# Side-chain substitutions in a minibinder against a ribosome-associated protein

The target was a ribosome-associated protein from Oscillospiraceae, possibly a single domain of a longer chain. Its binding site comprised the N-terminal strand, a nearby helix and the loops adjoining them.

Target sequence: MQKIKVPIRTEYIKMDSLLKFAGVADTGGMAKEIIEQGEVTLDGETVVQRGKKVRPGMTVQVGLDVLIEVTSA

Starting sequence of the 90-residue binder: SLFAFIRNNFVVKSVRVGPDGDVYVFDLVDEDGNEYALRLVRDADVPADNEDDIIYNPFLFKRSGNELTGRPFEPVTKAEIDAFIASLRQ

Modelled complex:
């Protein structure tokens, strides 16, 4: 399990942008596909909307391999 | 600036851009041998009148074991990124 801490200065970050920052996807199309295929959970709940807003204190898991903790900068 | 900070503190080992231009990745090493990645992600919510004005949001990730910890920086333009890349070839 790779752990990635992403401290943001903004109110939120969109899920597809987060996957690009975390290195899970290198293109918008790849990020969209991963999300829409149901590989992503937000605080334990599956999310399929690429524009889902992720806020400080939330945790995103991608498959079995990657855990992303979004925090306040 | 971000790129002055990068030039003064790191050796740039590699640079790549994703095929759709959304992501730039710089692999960096500091003087102690610690590994970093600077990831610049296009901000789709900020419109640009031309390609040079496209805005990217930077995060600098430090690797510590199996954990990556990011540090955000102020946005940069595609023009600034391209100029920095060009400067690395000199």
């Amino acid at each position: 399990m790779q752990k990635i801490k992403v401290p943001i200065r903004t109110e939120y970050i969109k899920m597809d942008s987060l996957l690009k920052f975390a290195g899970v996807a290198d293109t918008g199309g790849m990020a969209k596909e991963i999300i829409e295929q149901g590989e992503v959970t937000l605080d334990g709940e599956t999310v399929v909307q690429r524009g889902k807003k992720v806020r400080p204190g939330m945790t995103v898991q991608v498959g079995l391999d990657v855990l992303i903790e979004v925090t306040s900068a | 600036s971000l790129f002055a900070f990068i030039r003064n503190n790191f050796v740039v080992k590699s640079v790549r851009v994703g095929p759709d231009g959304d992501v730039y990745v710089f692999d960096l090493v500091d003087e102690d041998g610690n590994e970093y990645a600077l990831r610049l992600v296009r901000d789709a919510d900020v419109p640009a009148d031309n390609e040079d004005d496209i805005i990217y949001n930077p995060f600098l990730f430090k690797r510590s074991g199996n954990e990556l910890t990011g540090r955000p920086f102020e946005p940069v333009t595609k023009a600034e990124i391209d100029a920095f890349i060009a400067s690395l070839r000199q």

All structures and binding outcomes described here are computational predictions, unsupported by any measurement of affinity.

In the starting model, the binder's fifth strand paired with the target's N-terminal strand through backbone hydrogen bonds from L68 and G70. Binder residues F59 and F61 lay against a hydrophobic patch formed by target I4, V6, P7 and F21, and salt bridges ringed this region. Each trial altered the best design available at that point, called the reference, and was compared with it.

## 1. Position 44

Substituting A to E at position 44 was predicted to be deleterious. In its binder loop, A44 had made no lasting contact with the target. The glutamate formed a salt bridge with target K20 but also came close to the negatively charged target D16. Repulsion, together with the cost of desolvating a carboxylate, may have outweighed the new ion pair. The starting design remained the reference.

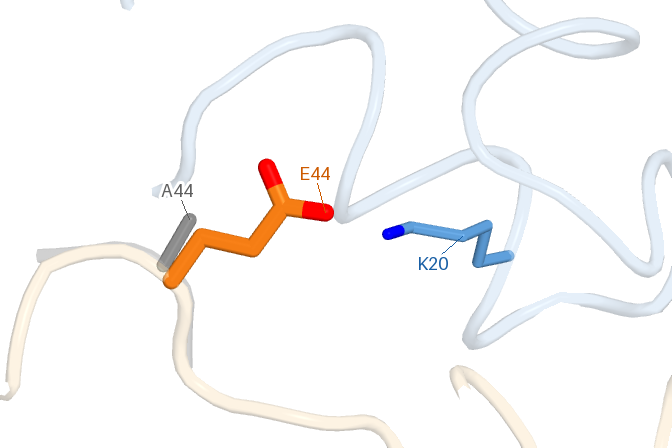
A to E at position 44 near target K20, with the old side chain in gray, the new one in orange and target residues in blue. These views use one predicted model apiece and draw its polar contacts as dashes; the discussion ignores those that don't recur across predictions.

## 2. Positions 45 and 67

With D to E at position 45 and E to D at position 67, predicted affinity decreased sharply. Binder D45, in a loop, had formed a salt bridge with target K14, while E67 on the fifth strand lay along target K3 and K5 and paired with the charge of K5. The variant could not be placed reliably on the target and was discarded. Both substitutions preserved charge, so side-chain reach may have mattered at one or both positions.

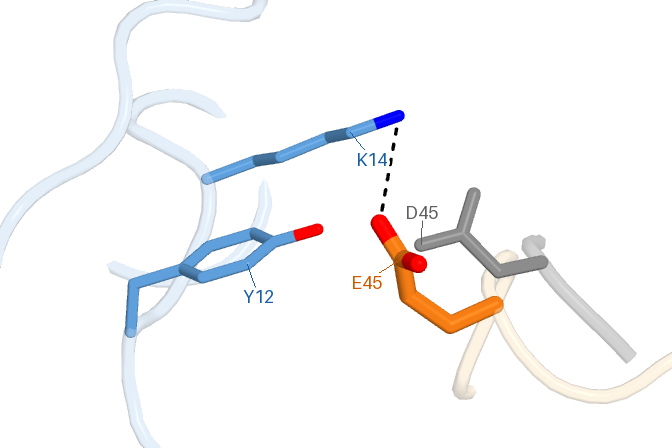
D to E at position 45, shown with target Y12 and K14.

## 3. Positions 20, 61 and 68

The combination of D to F at position 20, F to K at position 61 and L to M at position 68 was predicted to be strongly deleterious. Binder D20 had rested on target T27 and hydrogen-bonded to the G28 backbone. F61 had covered target I4, V6 and F21, with L68 also against I4. No dependable binding mode emerged, and the reference stood. A lysine facing the hydrophobic patch was a plausible cause, although its effect was not isolated.

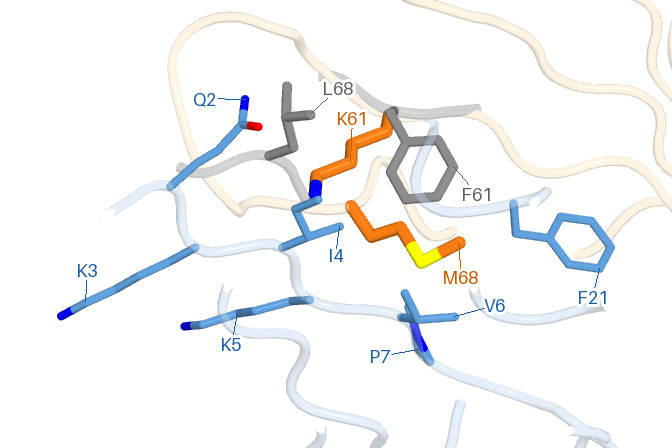
F to K at position 61 and L to M at position 68, overlaid on the reference pose beside target Q2 to P7 and F21.

## 4. Positions 45 and 71

For D to Q at position 45 together with R to G at position 71, the predicted effect was strongly negative. Glutamine could not reproduce the salt bridge from binder D45 to target K14. R71 had no persistent target contact, but it belonged to the pairing strand, which a glycine might have loosened. The variant's placement was too uncertain to distinguish these explanations, and neither substitution was kept.

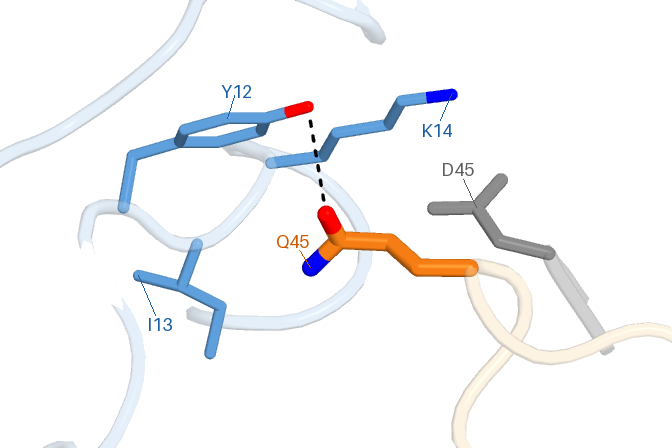
D to Q at position 45, shown with target Y12, I13 and K14.

## 5. Position 72

Predicted affinity decreased with P to V at position 72. This proline, on the binder's fifth strand, had contacted target R9 and A73 and made a backbone hydrogen bond to R9. Valine lay against P7 and R9 without that bond. Elsewhere, binder F61 lost contact with target V6, T69 gained contact with K5, and R39 exchanged a hydrogen bond to the F21 backbone for one to A25. The interface appeared to have shifted unfavorably in this background, so the reference was unchanged.

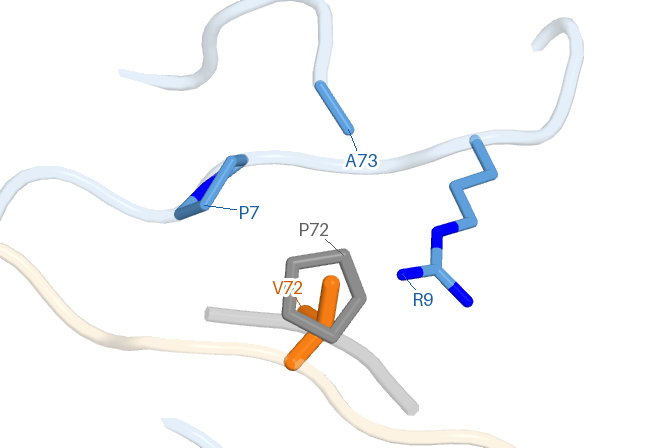
P to V at position 72, shown with target P7, R9 and A73.

## 6. Positions 66 and 68

Introducing N to S at position 66 and L to Q at position 68 was predicted to be highly deleterious. Binder N66, just before the pairing strand, had hydrogen-bonded to the backbone of target M1 and K3, and L68 had contacted I4. The model gave no trustworthy complex, and the pair was rejected. Serine may have been too short to reach M1, or glutamine too polar beside I4.

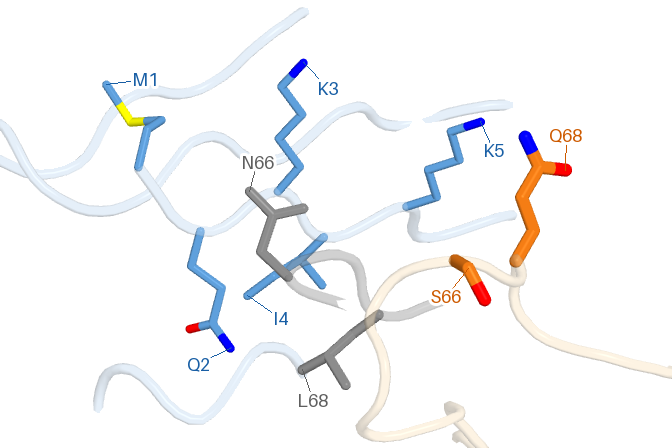
N to S at position 66 and L to Q at position 68, overlaid on the reference pose beside target M1 to K5.

## 7. Positions 61, 68 and 72

Together, F to L at position 61, L to V at position 68 and P to N at position 72 produced a large decrease in predicted affinity. Binder L61 only grazed target F21 and A22, where phenylalanine had covered I4, V6 and F21. V68 preserved the strand pairing and touched target Q2 and I4, while N72 bonded to the P7 backbone in place of R9. Binder R39 again moved its hydrogen bond from F21 to A25, and E67 lost contact with K3. Poorer filling of the hydrophobic patch probably contributed, and the set was not retained.

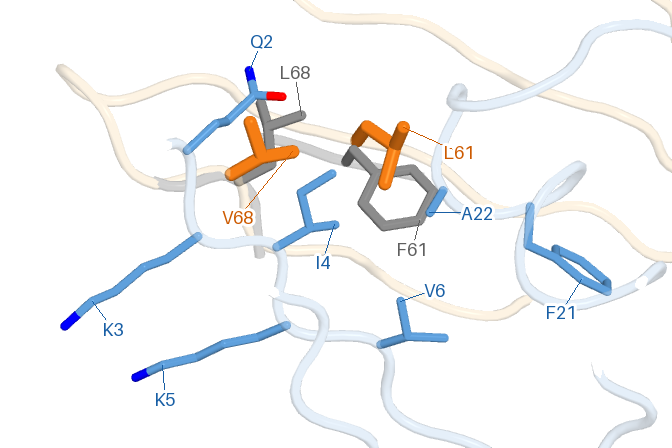
F to L at position 61 and L to V at position 68, shown with target Q2 to V6, F21 and A22.

## 8. Position 85

The substitution I to V at position 85 was predicted to be neutral. Neither side chain, in the binder's second helix, engaged the target, consistent with the loss of a methyl group there mattering little. The reference kept its isoleucine.

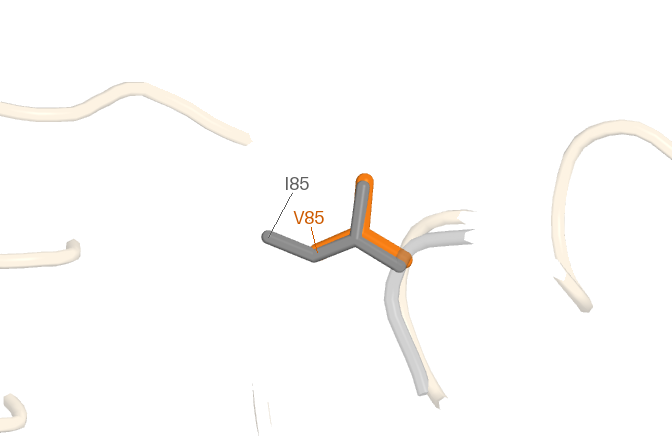
I to V at position 85, with no target residue near enough to be drawn.

## 9. Positions 22 and 59

Pairing D to Q at position 22 with F to L at position 59 had a strongly negative predicted effect. Binder D22 had formed a salt bridge with target K20 and a hydrogen bond to the G28 backbone. F59, on the fourth strand, had lain against target V6, P7 and F21. The variant had no well-defined position on the target and was dropped. The missing charge, the altered hydrophobic shape or both could have been responsible.

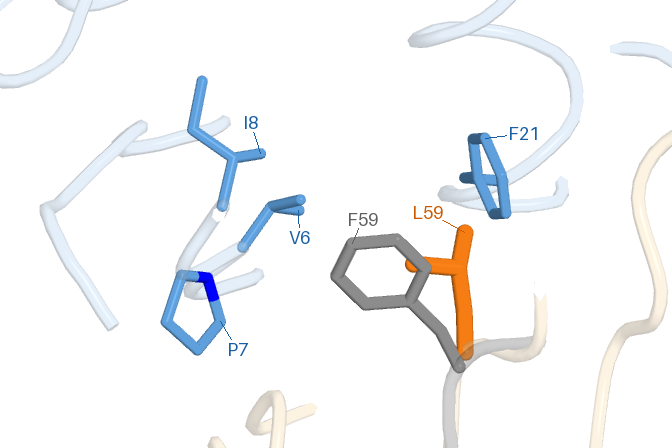
F to L at position 59, overlaid on the reference pose beside target V6, P7, I8 and F21.

## 10. Positions 59, 67 and 71

When F to L at position 59 was combined with E to W at position 67 and R to L at position 71, predicted affinity fell steeply. Tryptophan removed the binder charge that had paired with target K5, while leucine reshaped the surface facing V6, P7 and F21. The former R71 had no stable contact to lose. Without a reliable model of the complex, the cause could not be assigned, and the starting design remained the reference.

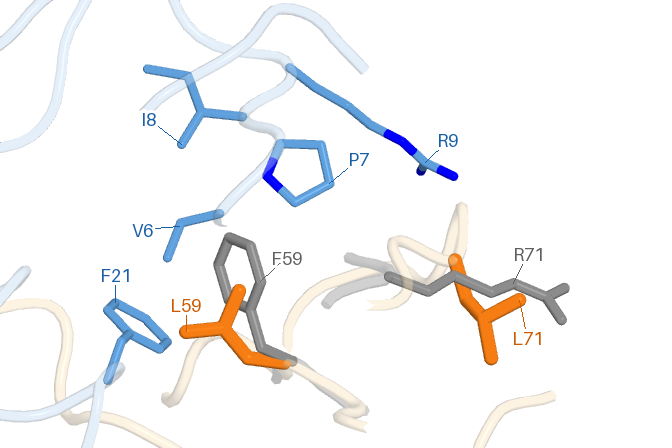
F to L at position 59 and R to L at position 71, overlaid on the reference pose beside target V6 to R9 and F21.

## 11. Positions 19 and 32

The substitutions P to S at position 19 and D to N at position 32 were jointly predicted to be beneficial. Binder P19 had rested against target T27, which serine only brushed, and position 32 made no sustained contact in either form. These contacts did not explain the gain, although a more flexible loop or a less negative binder might have helped. This variant became the reference.

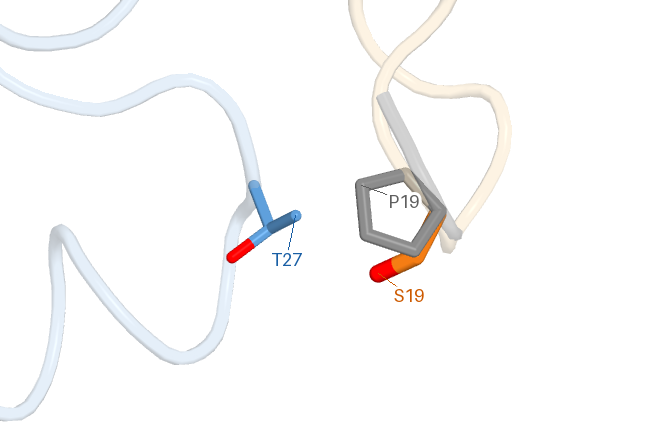
P to S at position 19, shown with target T27.

## 12. Position 25

Predicted affinity increased with V to T at position 25. Neither residue, on the binder's second strand, made a lasting target contact. Binder R16 and R39 both lost their salt bridges to target D26, and R39 also lost its hydrogen bond to the K20 backbone. The improvement had no evident explanation in the contacts, but it suggested that these interactions were dispensable. T25 was carried forward.

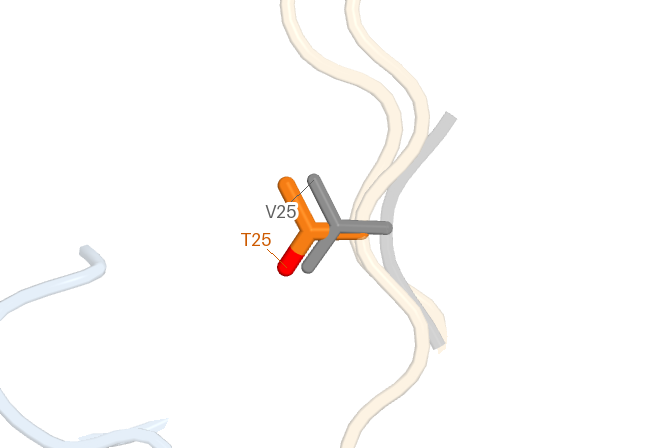
V to T at position 25, with no target residue within drawing distance.

## 13. Positions 20, 67 and 68

A variant carrying D to N at position 20, E to Q at position 67 and L to H at position 68 showed a large decrease in predicted affinity. It neutralized the binder carboxylates that had engaged the target's G28 backbone and K5, and replaced the leucine beside I4 with a polar ring. Any of these changes might have weakened the interface. The binding geometry was left unresolved, and the reference was retained.

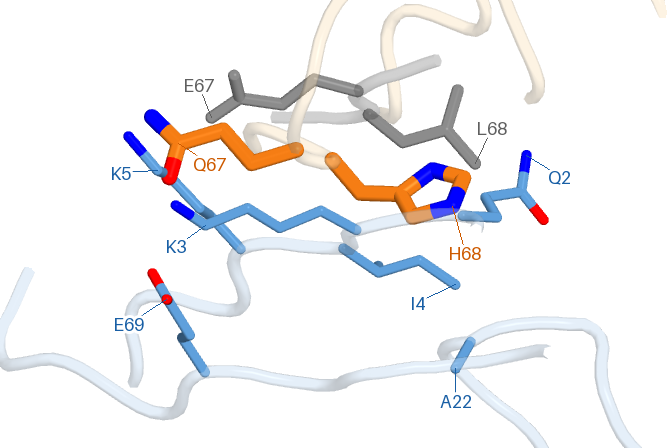
E to Q at position 67 and L to H at position 68, overlaid on the reference pose beside target Q2 to K5, A22 and E69.

## 14. Position 73

Changing F to M at position 73 left predicted affinity essentially unchanged. Both side chains, in the loop after the binder's pairing strand, made only glancing contact with target R9. Binder F59 lost a contact with target I8 that was present in the reference, at no apparent cost. The methionine was not adopted.

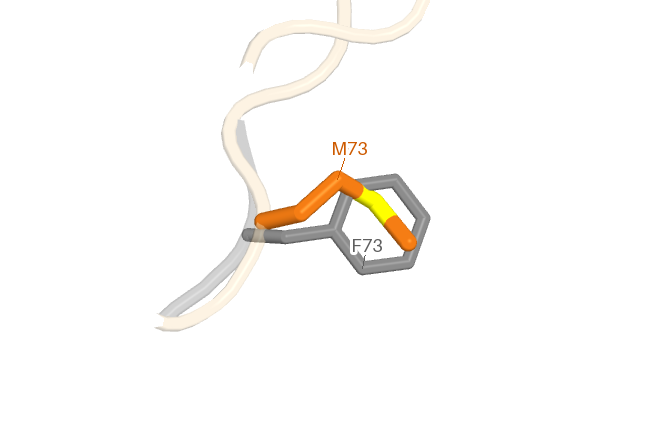
F to M at position 73, with no target residue close enough to appear.

## 15. Positions 58, 59 and 72

For P to V at position 58, F to I at position 59 and P to V at position 72, the combined predicted effect was positive. Binder V58 gave up the proline's marginal contact with target F21. I59 retained V6 and F21 but no longer reached P7 or I8. V72 lay against P7 and R9 and, unlike in trial 5, preserved the backbone hydrogen bond to R9.

Valine at position 72 had been predicted to be deleterious alone, so its effect appeared to depend on context. It may have taken over the space beside P7 vacated by phenylalanine, and β-branched residues generally suit strands. No single substitution could be credited, and all three entered the new reference.

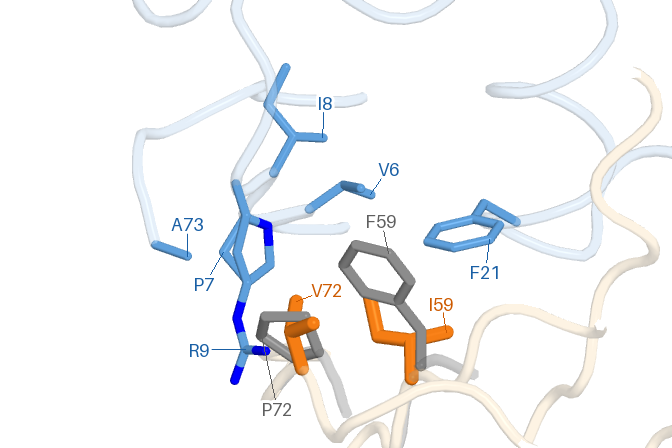
F to I at position 59 and P to V at position 72, shown with target V6 to R9, F21 and A73.

## 16. Positions 39, 66 and 73

Combining R to Y at position 39, N to Y at position 66 and F to M at position 73 was predicted to be severely deleterious. Binder R39, on the third strand, had contacted target F21 and G23 and hydrogen-bonded to the F21 backbone, while N66 had bonded to M1 and K3. No credible arrangement of the complex was obtained, and the variant was set aside. Since M73 had been neutral earlier, one or both bulky tyrosines were the likelier cause.

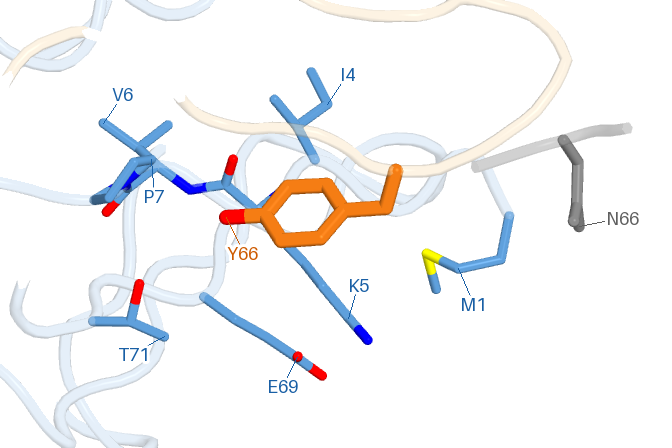
N to Y at position 66, overlaid on the reference pose beside target M1, I4 to P7, E69 and T71.

## 17. Positions 67 and 68

With E to Y at position 67 and L to V at position 68, predicted affinity decreased. Binder Y67 still lay along target K3 but lost both the side-chain contact and the salt bridge with K5. V68 maintained the backbone pairing and touched target Q2 as well as I4. The lost ion pair offered the simplest explanation, though a poorer fit of valine could not be excluded. The reference stayed as it was.

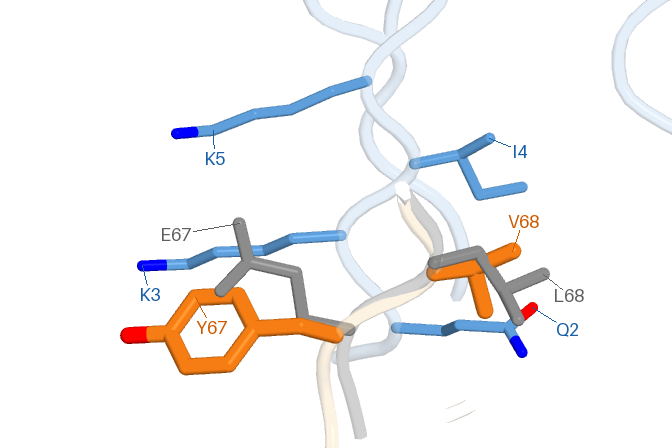
E to Y at position 67 and L to V at position 68, shown with target Q2 to K5.

## 18. Positions 18, 20 and 39

The predicted effect of G to R at position 18, D to S at position 20 and R to Y at position 39 was strongly negative. Binder G18 had skimmed target D26 and T27, D20 had engaged T27 and G28, and R39 had contacted F21 and G23. The variant could not be positioned with confidence and was rejected. Crowding by the new arginine or tyrosine was possible, as was loss of the hydrogen bond to G28.

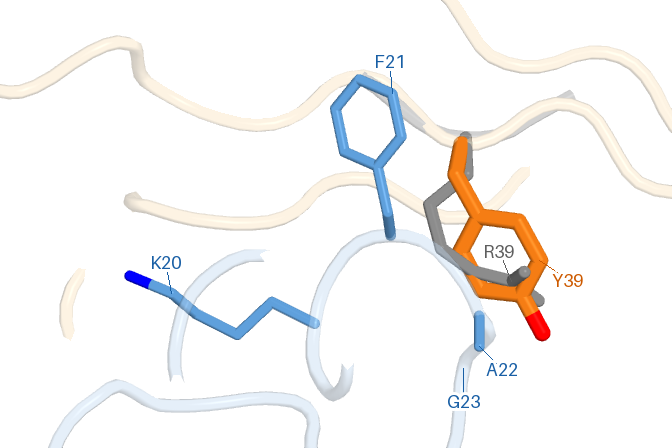
R to Y at position 39, overlaid on the reference pose beside target K20 to G23.

## 19. Positions 39 and 74

Together, R to F at position 39 and E to Q at position 74 were predicted to be neutral. Binder F39 retained contact with target G23 but not F21, and Q74 reduced the salt bridge with target R9 to a slight touch. Binder V72 gained contact with F21, while N57 and F61 lost theirs. The interface apparently accommodated this rearrangement, so an aromatic ring at position 39 was not in itself prohibitive. The reference was kept.

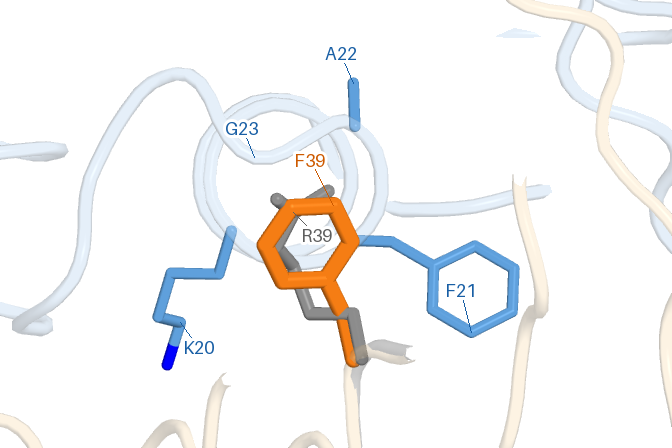
R to F at position 39, shown with target K20 to G23.

## The final design and what the target favored

The best design came from trial 15, and its predicted affinity was far higher than that of the starting design, with a confidently modelled interface. It carried P to S at position 19, V to T at position 25, D to N at position 32, P to V at positions 58 and 72, and F to I at position 59.

Final sequence: SLFAFIRNNFVVKSVRVGSDGDVYTFDLVDENGNEYALRLVRDADVPADNEDDIIYNVILFKRSGNELTGRVFEPVTKAEIDAFIASLRQ

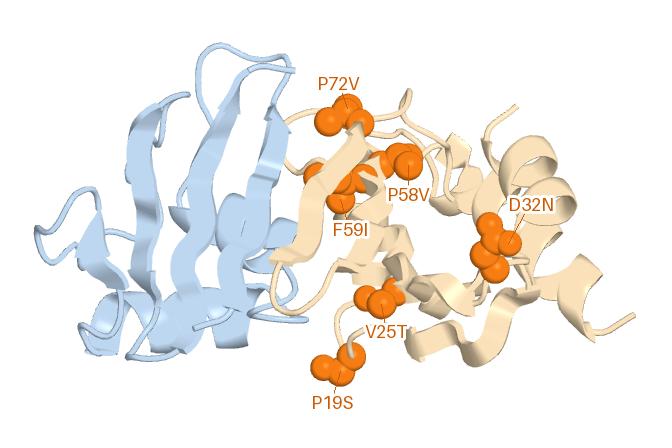
The final complex, with the target in pale blue, the binder in pale orange and side chains that differ from the start as orange spheres.

The predictions favored a binder that paired with the target's N-terminal strand through the backbone of N66, L68 and G70 and covered the adjacent hydrophobic patch. Binder F61 and L68 supplied large nonpolar side chains at target I4, while I59 and V72, introduced together with V58, covered V6, F21 and P7. Binder V23, V41 and N57 completed the surface against the target helix.

At the rim, the predictions favored keeping glutamate at binder position 67 opposite target K5, aspartate at position 22 opposite K20, aspartate at position 20 beside T27 and G28, and asparagine at position 66 beside M1. These preferences rested on combined substitutions and were therefore provisional, as was the case for keeping D45, whose salt bridge was absent from the final model. The ion pairs with target D26 and R9 appeared less important.

Predicted affinity decreased in variants with an acidic residue at binder position 44 near target D16, polar side chains at positions 61 or 68, leucine at positions 59 or 61, or tyrosine at positions 39 or 66, although only the first was tested alone. Overall, the predictions favored an intact strand pairing and a closely filled hydrophobic patch over additional salt bridges.